# Fitting a minibinder to a DinB-like domain

How do you get a small protein to grip a helical surface that offers so little in the way of charge? Our target, a DinB-like domain-containing protein from Flavobacteriales, presents leucines and aromatic rings, interrupted by glycines that leave the backbone exposed. Around them lie a few polar side chains and a loop. A partner has to cover the greasy parts without leaving buried polar groups unsatisfied.

Here is the target: MTAELSYSFEVLGVTRNNVLNLLDELSYEQLIKVPEGFNNSILWNAVHNLTVQQLLCYRLSDLELSVDEKFIDPFKKGTTGKEVISEELIAEFKQVYITSIAQLREDYKMGLFKTFQEYTTSYNITLKSVEEVINFNNTHEGLHFGYMMALKKLVI

And here is our 65-residue starting binder: QIDLDDLTPEEQFFLEFGFPYFPERAREFFRERRAESDGESPLVNALADAMDDYVDGNGSAFSSQ

Predicted starting complex, target first:
Amino acid sequence: MTAELSYSFEVLGVTRNNVLNLLDELSYEQLIKVPEGFNNSILWNAVHNLTVQQLLCYRLSDLELSVDEKFIDPFKKGTTGKEVISEELIAEFKQVYITSIAQLREDYKMGLFKTFQEYTTSYNITLKSVEEVINFNNTHEGLHFGYMMALKKLVI
Amino acid sequence: QIDLDDLTPEEQFFLEFGFPYFPERAREFFRERRAESDGESPLVNALADAMDDYVDGNGSAFSSQ
Repeated sequence: MTAELSYSFEVLGVTRNNVLNLLDELSYEQLIKVPEGFNNSILWNAVHNLTVQQLLCYRLSDLELSVDEKFIDPFKKGTTGKEVISEELIAEFKQVYITSIAQLREDYKMGLFKTFQEYTTSYNITLKSVEEVINFNNTHEGLHFGYMMALKKLVI
Repeated sequence: QIDLDDLTPEEQFFLEFGFPYFPERAREFFRERRAESDGESPLVNALADAMDDYVDGNGSAFSSQ
């Protein structure tokens, strides 16, 4: 694993720990609140980061996802997650959010990522490998973390 | 219906990179956006407030009170 890719994993870990700290500051009602005029909640944005990381890394590599589908389809773009959100889901998510990083690192070291379906992001950046995905995903998760901090101002 | 995707590419840039790399410039940027919208954009207002809190919190050890 290159030093650059190791740094990308470190950034992912820090960002997700910062998200977990934010979630721990808020009540269940604050986490699930969709502010008036907005599309989604703080919790949705946190789980959506896992959803997208899984789709970009595993789905585009023609691999099975490493997490339960309950964290995927209900949290894709255009959803609210309302049908599945519960205190039990949140508790499980907090564990999976971190363990999925270790799983991604292990799967990469084991050479599981052999093919990649080229994908052009909404940033108009074309991703051609799982290494590029891991780097870009930090951009995407950072954007959602910043957005969650704005949503916090609307639910306190 | 307000969503993250409603942000312009420039706003997304400052949101993504402002918090970790240049918080003072990002704070100035969102304050300007809030002024340009006459305080009528809930998302821009929340972003400006969040950036203010972030800058003030990160500067607490070096805070000029």

The binder's N-terminal loop runs along the target's G37 to N39. Its first helix lies against target T139 and L143, and its third reaches target F38, A150 and K153.

We compare each candidate with the current lead, the best design so far, and every swap is in the binder. All the structures and binding effects are computed estimates that only experiments could confirm.

## D3→F

After D3→F, predicted affinity is much lower. The binder's aspartate rests against target N39 and hydrogen-bonds to it, whereas the phenylalanine candidate has no reliable pose. A phenyl ring cannot make that bond, which may be the trouble. We keep the starting design.

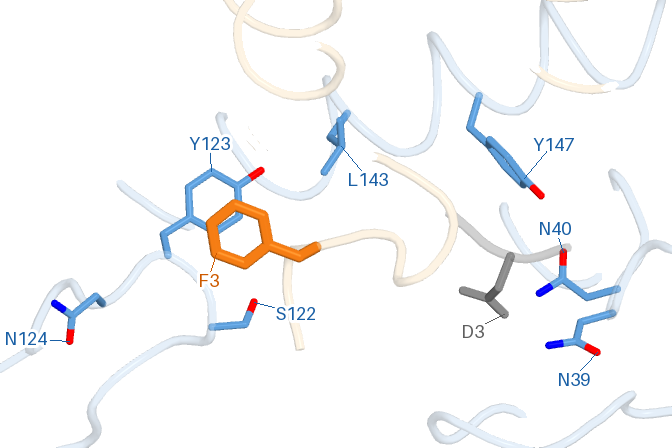
D3→F laid onto the earlier design's pose near target N39 and N40, with the old side chain gray, the new one orange and target residues blue. Throughout, dashed lines are the polar contacts of just the one model drawn; the text goes by what most predictions agree on, which may be fewer bonds.

## L4→Y + Y54→P

The flag on L4→Y + Y54→P is a possible large loss of affinity. Binder L4 nestles against target L143, H144 and Y147, while binder Y54 has no steady contact. With both swaps, the binding arrangement becomes uncertain. Tyrosine could crowd the site, or proline could disrupt the third helix; we can't separate the two, and we take neither.

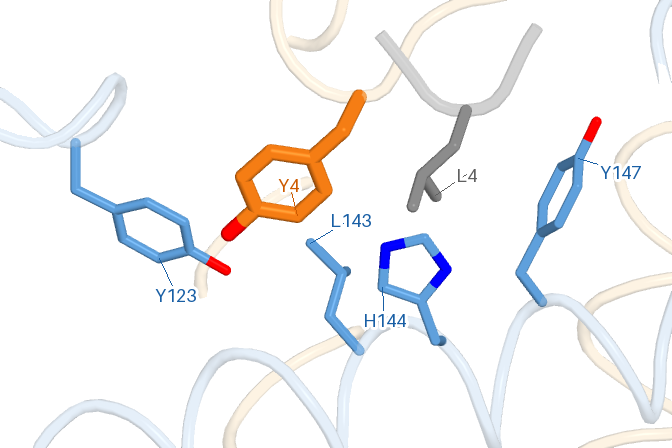
L4→Y laid onto the earlier design's pose, beside target L143, H144 and Y147.

## Q12→W

Here's my read on Q12→W: probably a large loss in predicted affinity. The glutamine, in the first helix, leans on target L143. Tryptophan offers more hydrophobic surface, yet this candidate finds no convincing placement. Perhaps the rigid double ring is too bulky here. The glutamine stays.

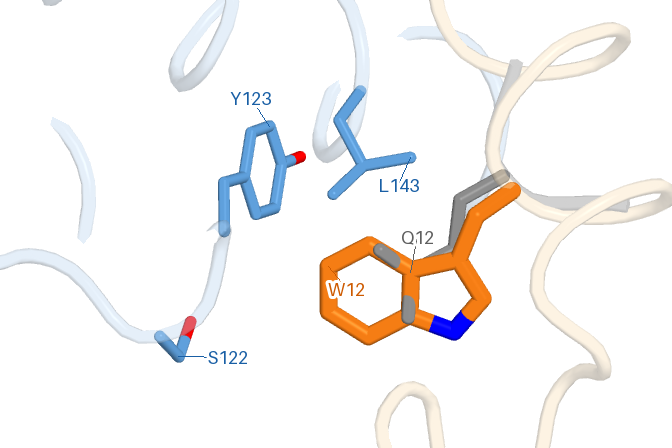
Q12→W near target S122, Y123 and L143.

## Y21→P

After Y21→P, modelled affinity falls sharply. This loop tyrosine only grazes target Y7, so lost contact hardly explains why the pose becomes unreliable. Proline restricts the backbone, and I suspect it distorts the binder's own loop. We set it aside.

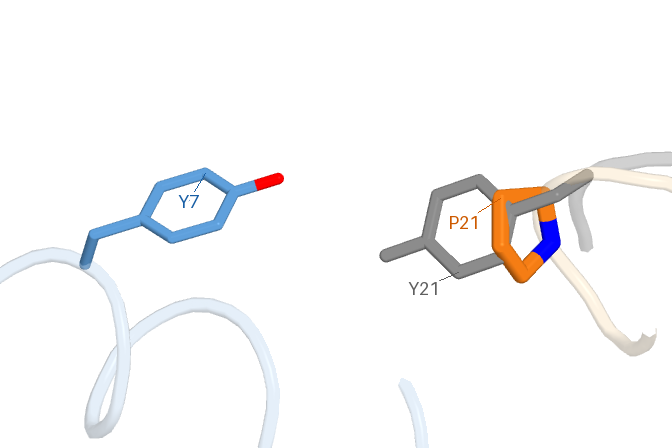
Y21→P beside target Y7.

## Q12→E + L43→Q

Q12→E + L43→Q raises a flag for a possible steep drop in predicted affinity. Binder Q12 touches target L143, and binder L43, in the third helix, lies against target F38 and Y147. No dependable pose remains after the swaps. Putting a charge beside leucine or an amide between aromatics could each be costly, so the current lead stands.

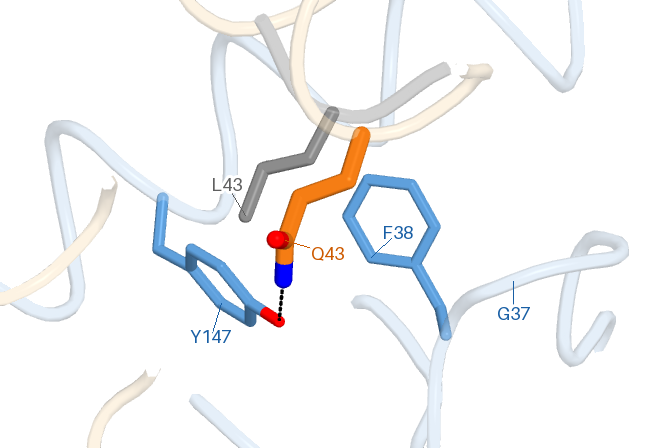
L43→Q among target G37, F38 and Y147.

## L4→R

My read on L4→R is that predicted binding is probably far weaker. We trade the leucine's contacts with target L143, H144 and Y147 for a candidate that cannot be placed with confidence. A long, charged side chain seems poorly suited to this largely hydrophobic niche, and we pass on it.

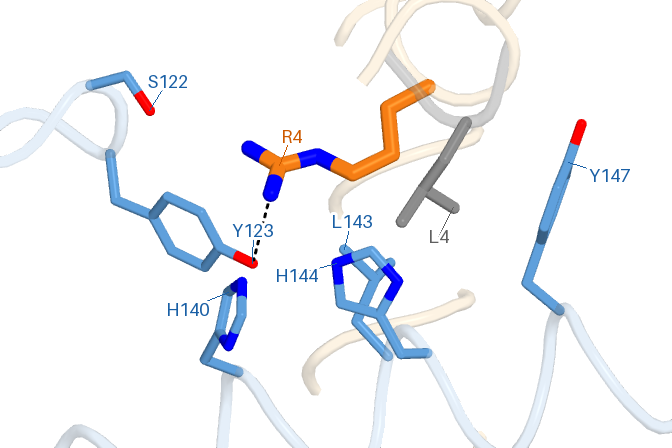
L4→R near target H140, L143, H144 and Y147.

## F19→N

After F19→N, the computed affinity is much lower. The phenylalanine, in the loop after the first helix, covers target G146 and M149. With asparagine, the pose is in doubt. Glycine leaves room for a ring to lie close to a helix, and a short amide probably cannot fill that space. We are still on the starting design.

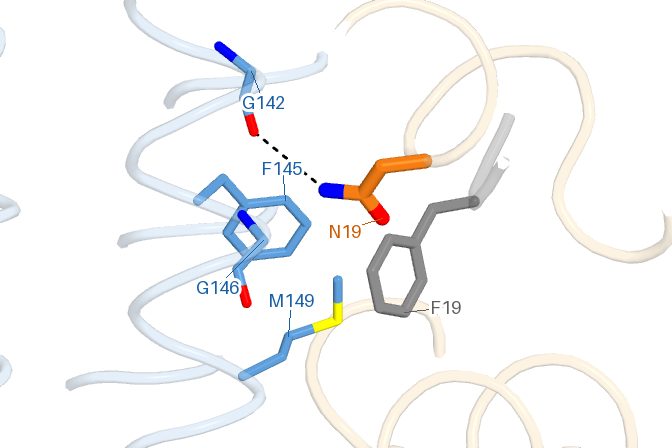
F19→N facing target G142, F145, G146 and M149.

## E16→R

The flag on E16→R is a possible large gain in predicted affinity. This first-helix glutamate touches and hydrogen-bonds to target T139 alone. Arginine keeps that bond and also lies along target Y123 and L143, so its advantage plausibly comes from combining reach with a polar tip.

Notice that other binder residues adjust too: F17 picks up target T139, F19 picks up target F145, and Y54 meets target M149, while L15 lets go of target Y147. This candidate becomes the current lead.

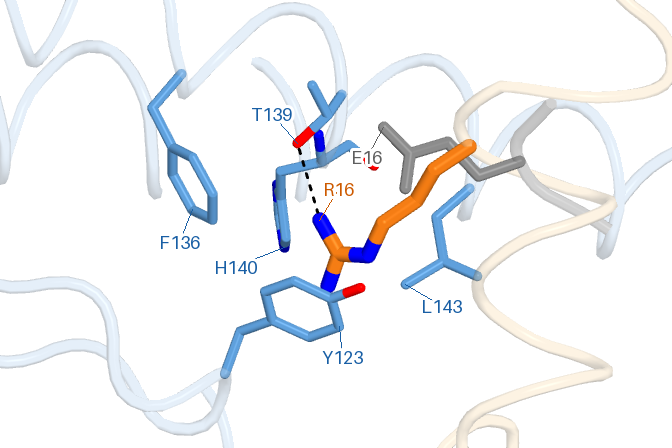
E16→R with target Y123, T139 and L143.

## R16→F

Here's my read on R16→F: modelled affinity probably drops a long way. Phenylalanine still touches target T139 and L143 and adds G142, but it gives up target Y123 and the hydrogen bond to T139. Binder F17 and F19 lose their recently gained contacts, and binder L4 loses a backbone hydrogen bond to target Y147, although binder L15 regains that tyrosine. Hydrophobic bulk apparently cannot replace what arginine does, so R16 stays.

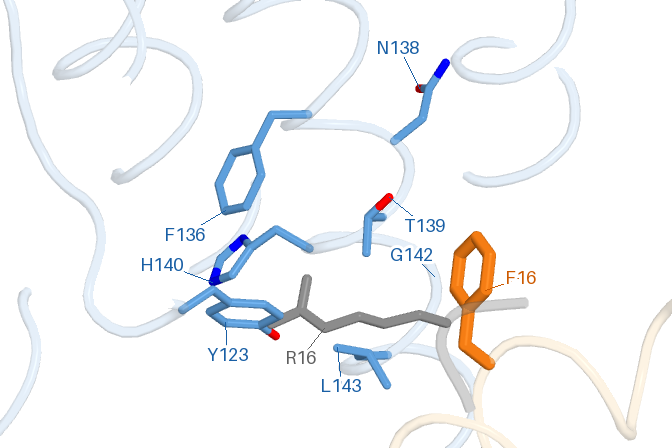
R16→F among target Y123, T139, G142 and L143.

## F19→Y

After F19→Y, predicted affinity is higher. The ring keeps its contacts with target F145, G146 and M149, adds G142, and now hydrogen-bonds to the backbone of target G142 and G146. Binder L15 slips off G146. Think back to the asparagine: polarity alone seems insufficient, while a ring carrying a hydroxyl can both cover the helix and bond to it. The current lead now carries R16 and Y19.

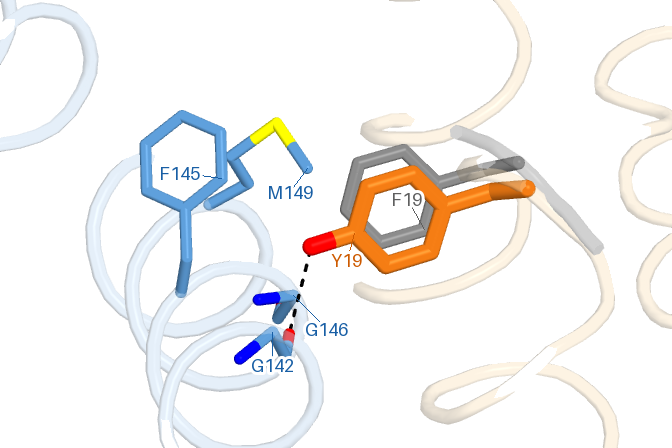
F19→Y against target G142, F145, G146 and M149.

## L15→I + R16→M

For L15→I + R16→M, the flag is a possible major loss of computed affinity. In the first helix, isoleucine keeps the leucine's contact with target L143 and adds G146. Methionine touches the same three target residues as arginine, but makes no hydrogen bond to T139.

Elsewhere, binder F17 leaves target Y123, binder Y19 stops resting on target G142, and binder L4's backbone bond to target Y147 goes. The missing polar tip is a suspect, but so is isoleucine's branched shape. Neither swap goes forward.

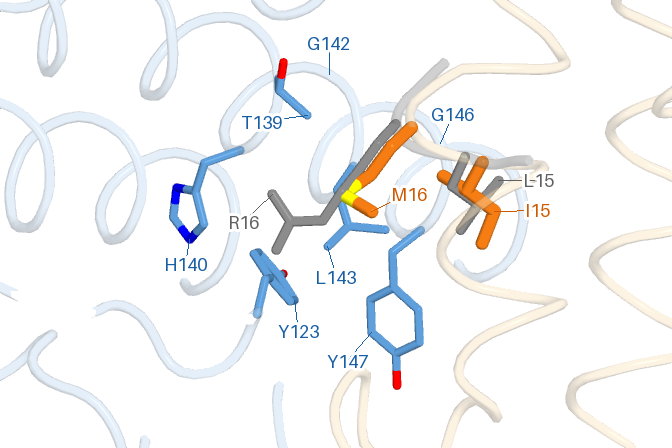
L15→I + R16→M near target Y123, T139, L143 and G146.

## F17→S

My read on F17→S is a probable large fall in predicted affinity. In the current lead, this first-helix ring lies against target Y123 and T139; with serine, there is no trustworthy pose. Serine is presumably too small to cover that surface, and it may also weaken the helix. We keep the phenylalanine.

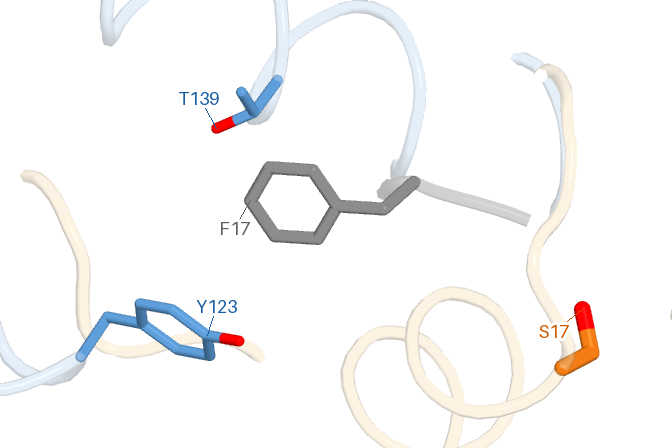
F17→S laid onto the earlier design's pose, beside target Y123 and T139.

## L15→Y

After L15→Y, the expected affinity is far lower. The leucine sits against target L143, and the tyrosine candidate fails to settle into a clear pose. This close to the target helix, there may be no room for a ring. The current lead is unchanged.

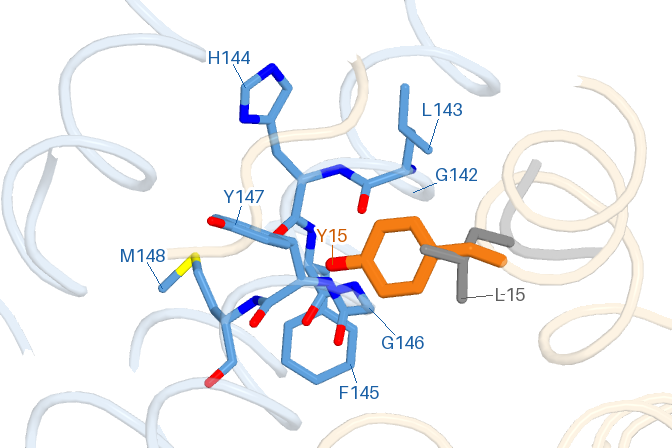
L15→Y laid onto the earlier design's pose, near target L143, G146 and Y147.

## L15→Q

The flag on L15→Q is a possible heavy loss in modelled affinity. Again, the leucine's contact with target L143 gives way to an uncertain pose. Glutamine is much nearer leucine in size, so I infer that this position needs hydrophobic character as well as fit. L15 stays.

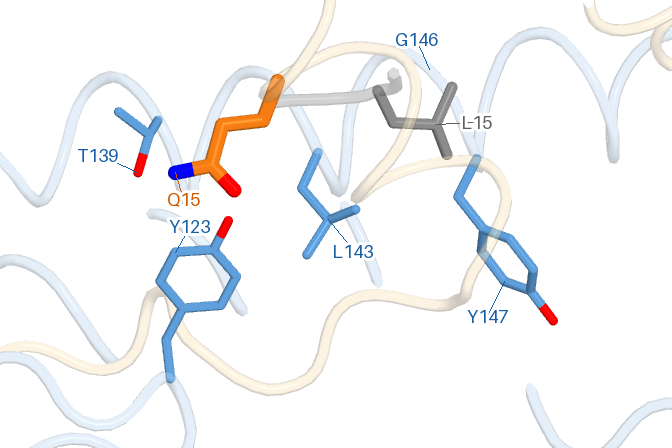
L15→Q near target L143, G146 and Y147.

## Q1→S + L4→I

Here's my read on Q1→S + L4→I: probably a gain in predicted affinity. At the N-terminus, serine keeps the glutamine's contact with target N39 but drops F38. Isoleucine touches target L143, H144 and Y147 just as leucine does, without the backbone hydrogen bond to Y147.

So the contacts don't explain the improvement, and we can't credit either swap alone. Both join the current lead.

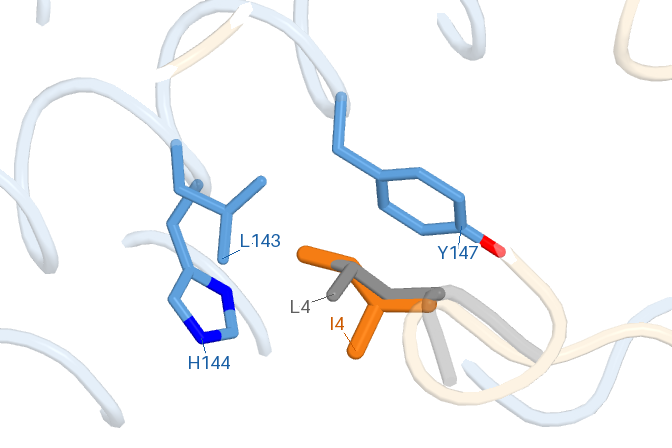
L4→I against target L143, H144 and Y147.

## L43→F

After L43→F, computed affinity is much lower. Both side chains touch target F38 and Y147, but look at the binder's N-terminal loop: S1 and D3 no longer rest on target N39, and I2 no longer rests on target G37. The larger ring may be nudging that loop away. We keep the leucine.

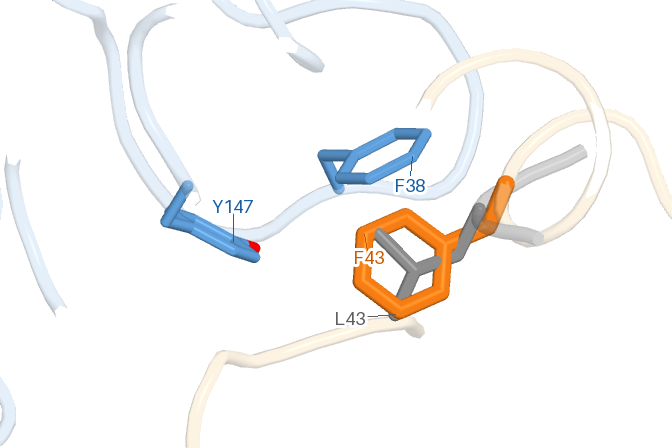
L43→F beside target F38 and Y147.

## The design we end with

The best design overall carries Q1→S + L4→I + E16→R + F19→Y. It is predicted to bind far better than the start, with a confidently modelled interface.

Here is its sequence: SIDIDDLTPEEQFFLRFGYPYFPERAREFFRERRAESDGESPLVNALADAMDDYVDGNGSAFSSQ

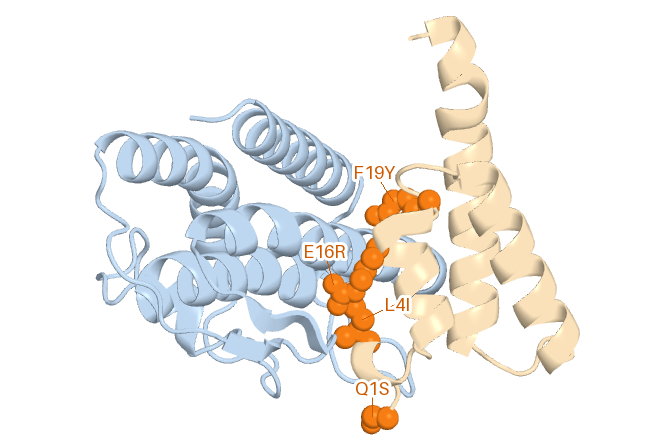
The whole final complex, with the target pale blue, the binder pale orange and the side chains that differ from the start as orange spheres.

## What this target wants

The predictions favor compact hydrophobic side chains around target L143 and Y147: binder I4, L15 and L43. At binder position 16 they favor arginine, long enough to span target Y123, T139 and L143 while hydrogen-bonding to the threonine. Next door they favor the ring of F17, and at position 19 a tyrosine that covers the target's glycine patch and bonds to its backbone.

Around that core, the favored design keeps Q12 against target L143 and anchors its N-terminal loop through hydrogen bonds from I2's backbone to target G37 and N39, and from D3 to N39. Its third helix sets A46, L47 and A50 against the target's M149, A150 and L154, with a salt bridge from binder D53 to target K153, though no swap tests those positions.

As for what to avoid, the predictions disfavor aromatic rings at binder positions 3, 12, 15, 16 and 43, arginine at 4, glutamine at 15, small polar residues at 17 and 19, and proline at 21. They favor side chains sized to each hydrophobic patch, with polar groups placed where the target offers a partner.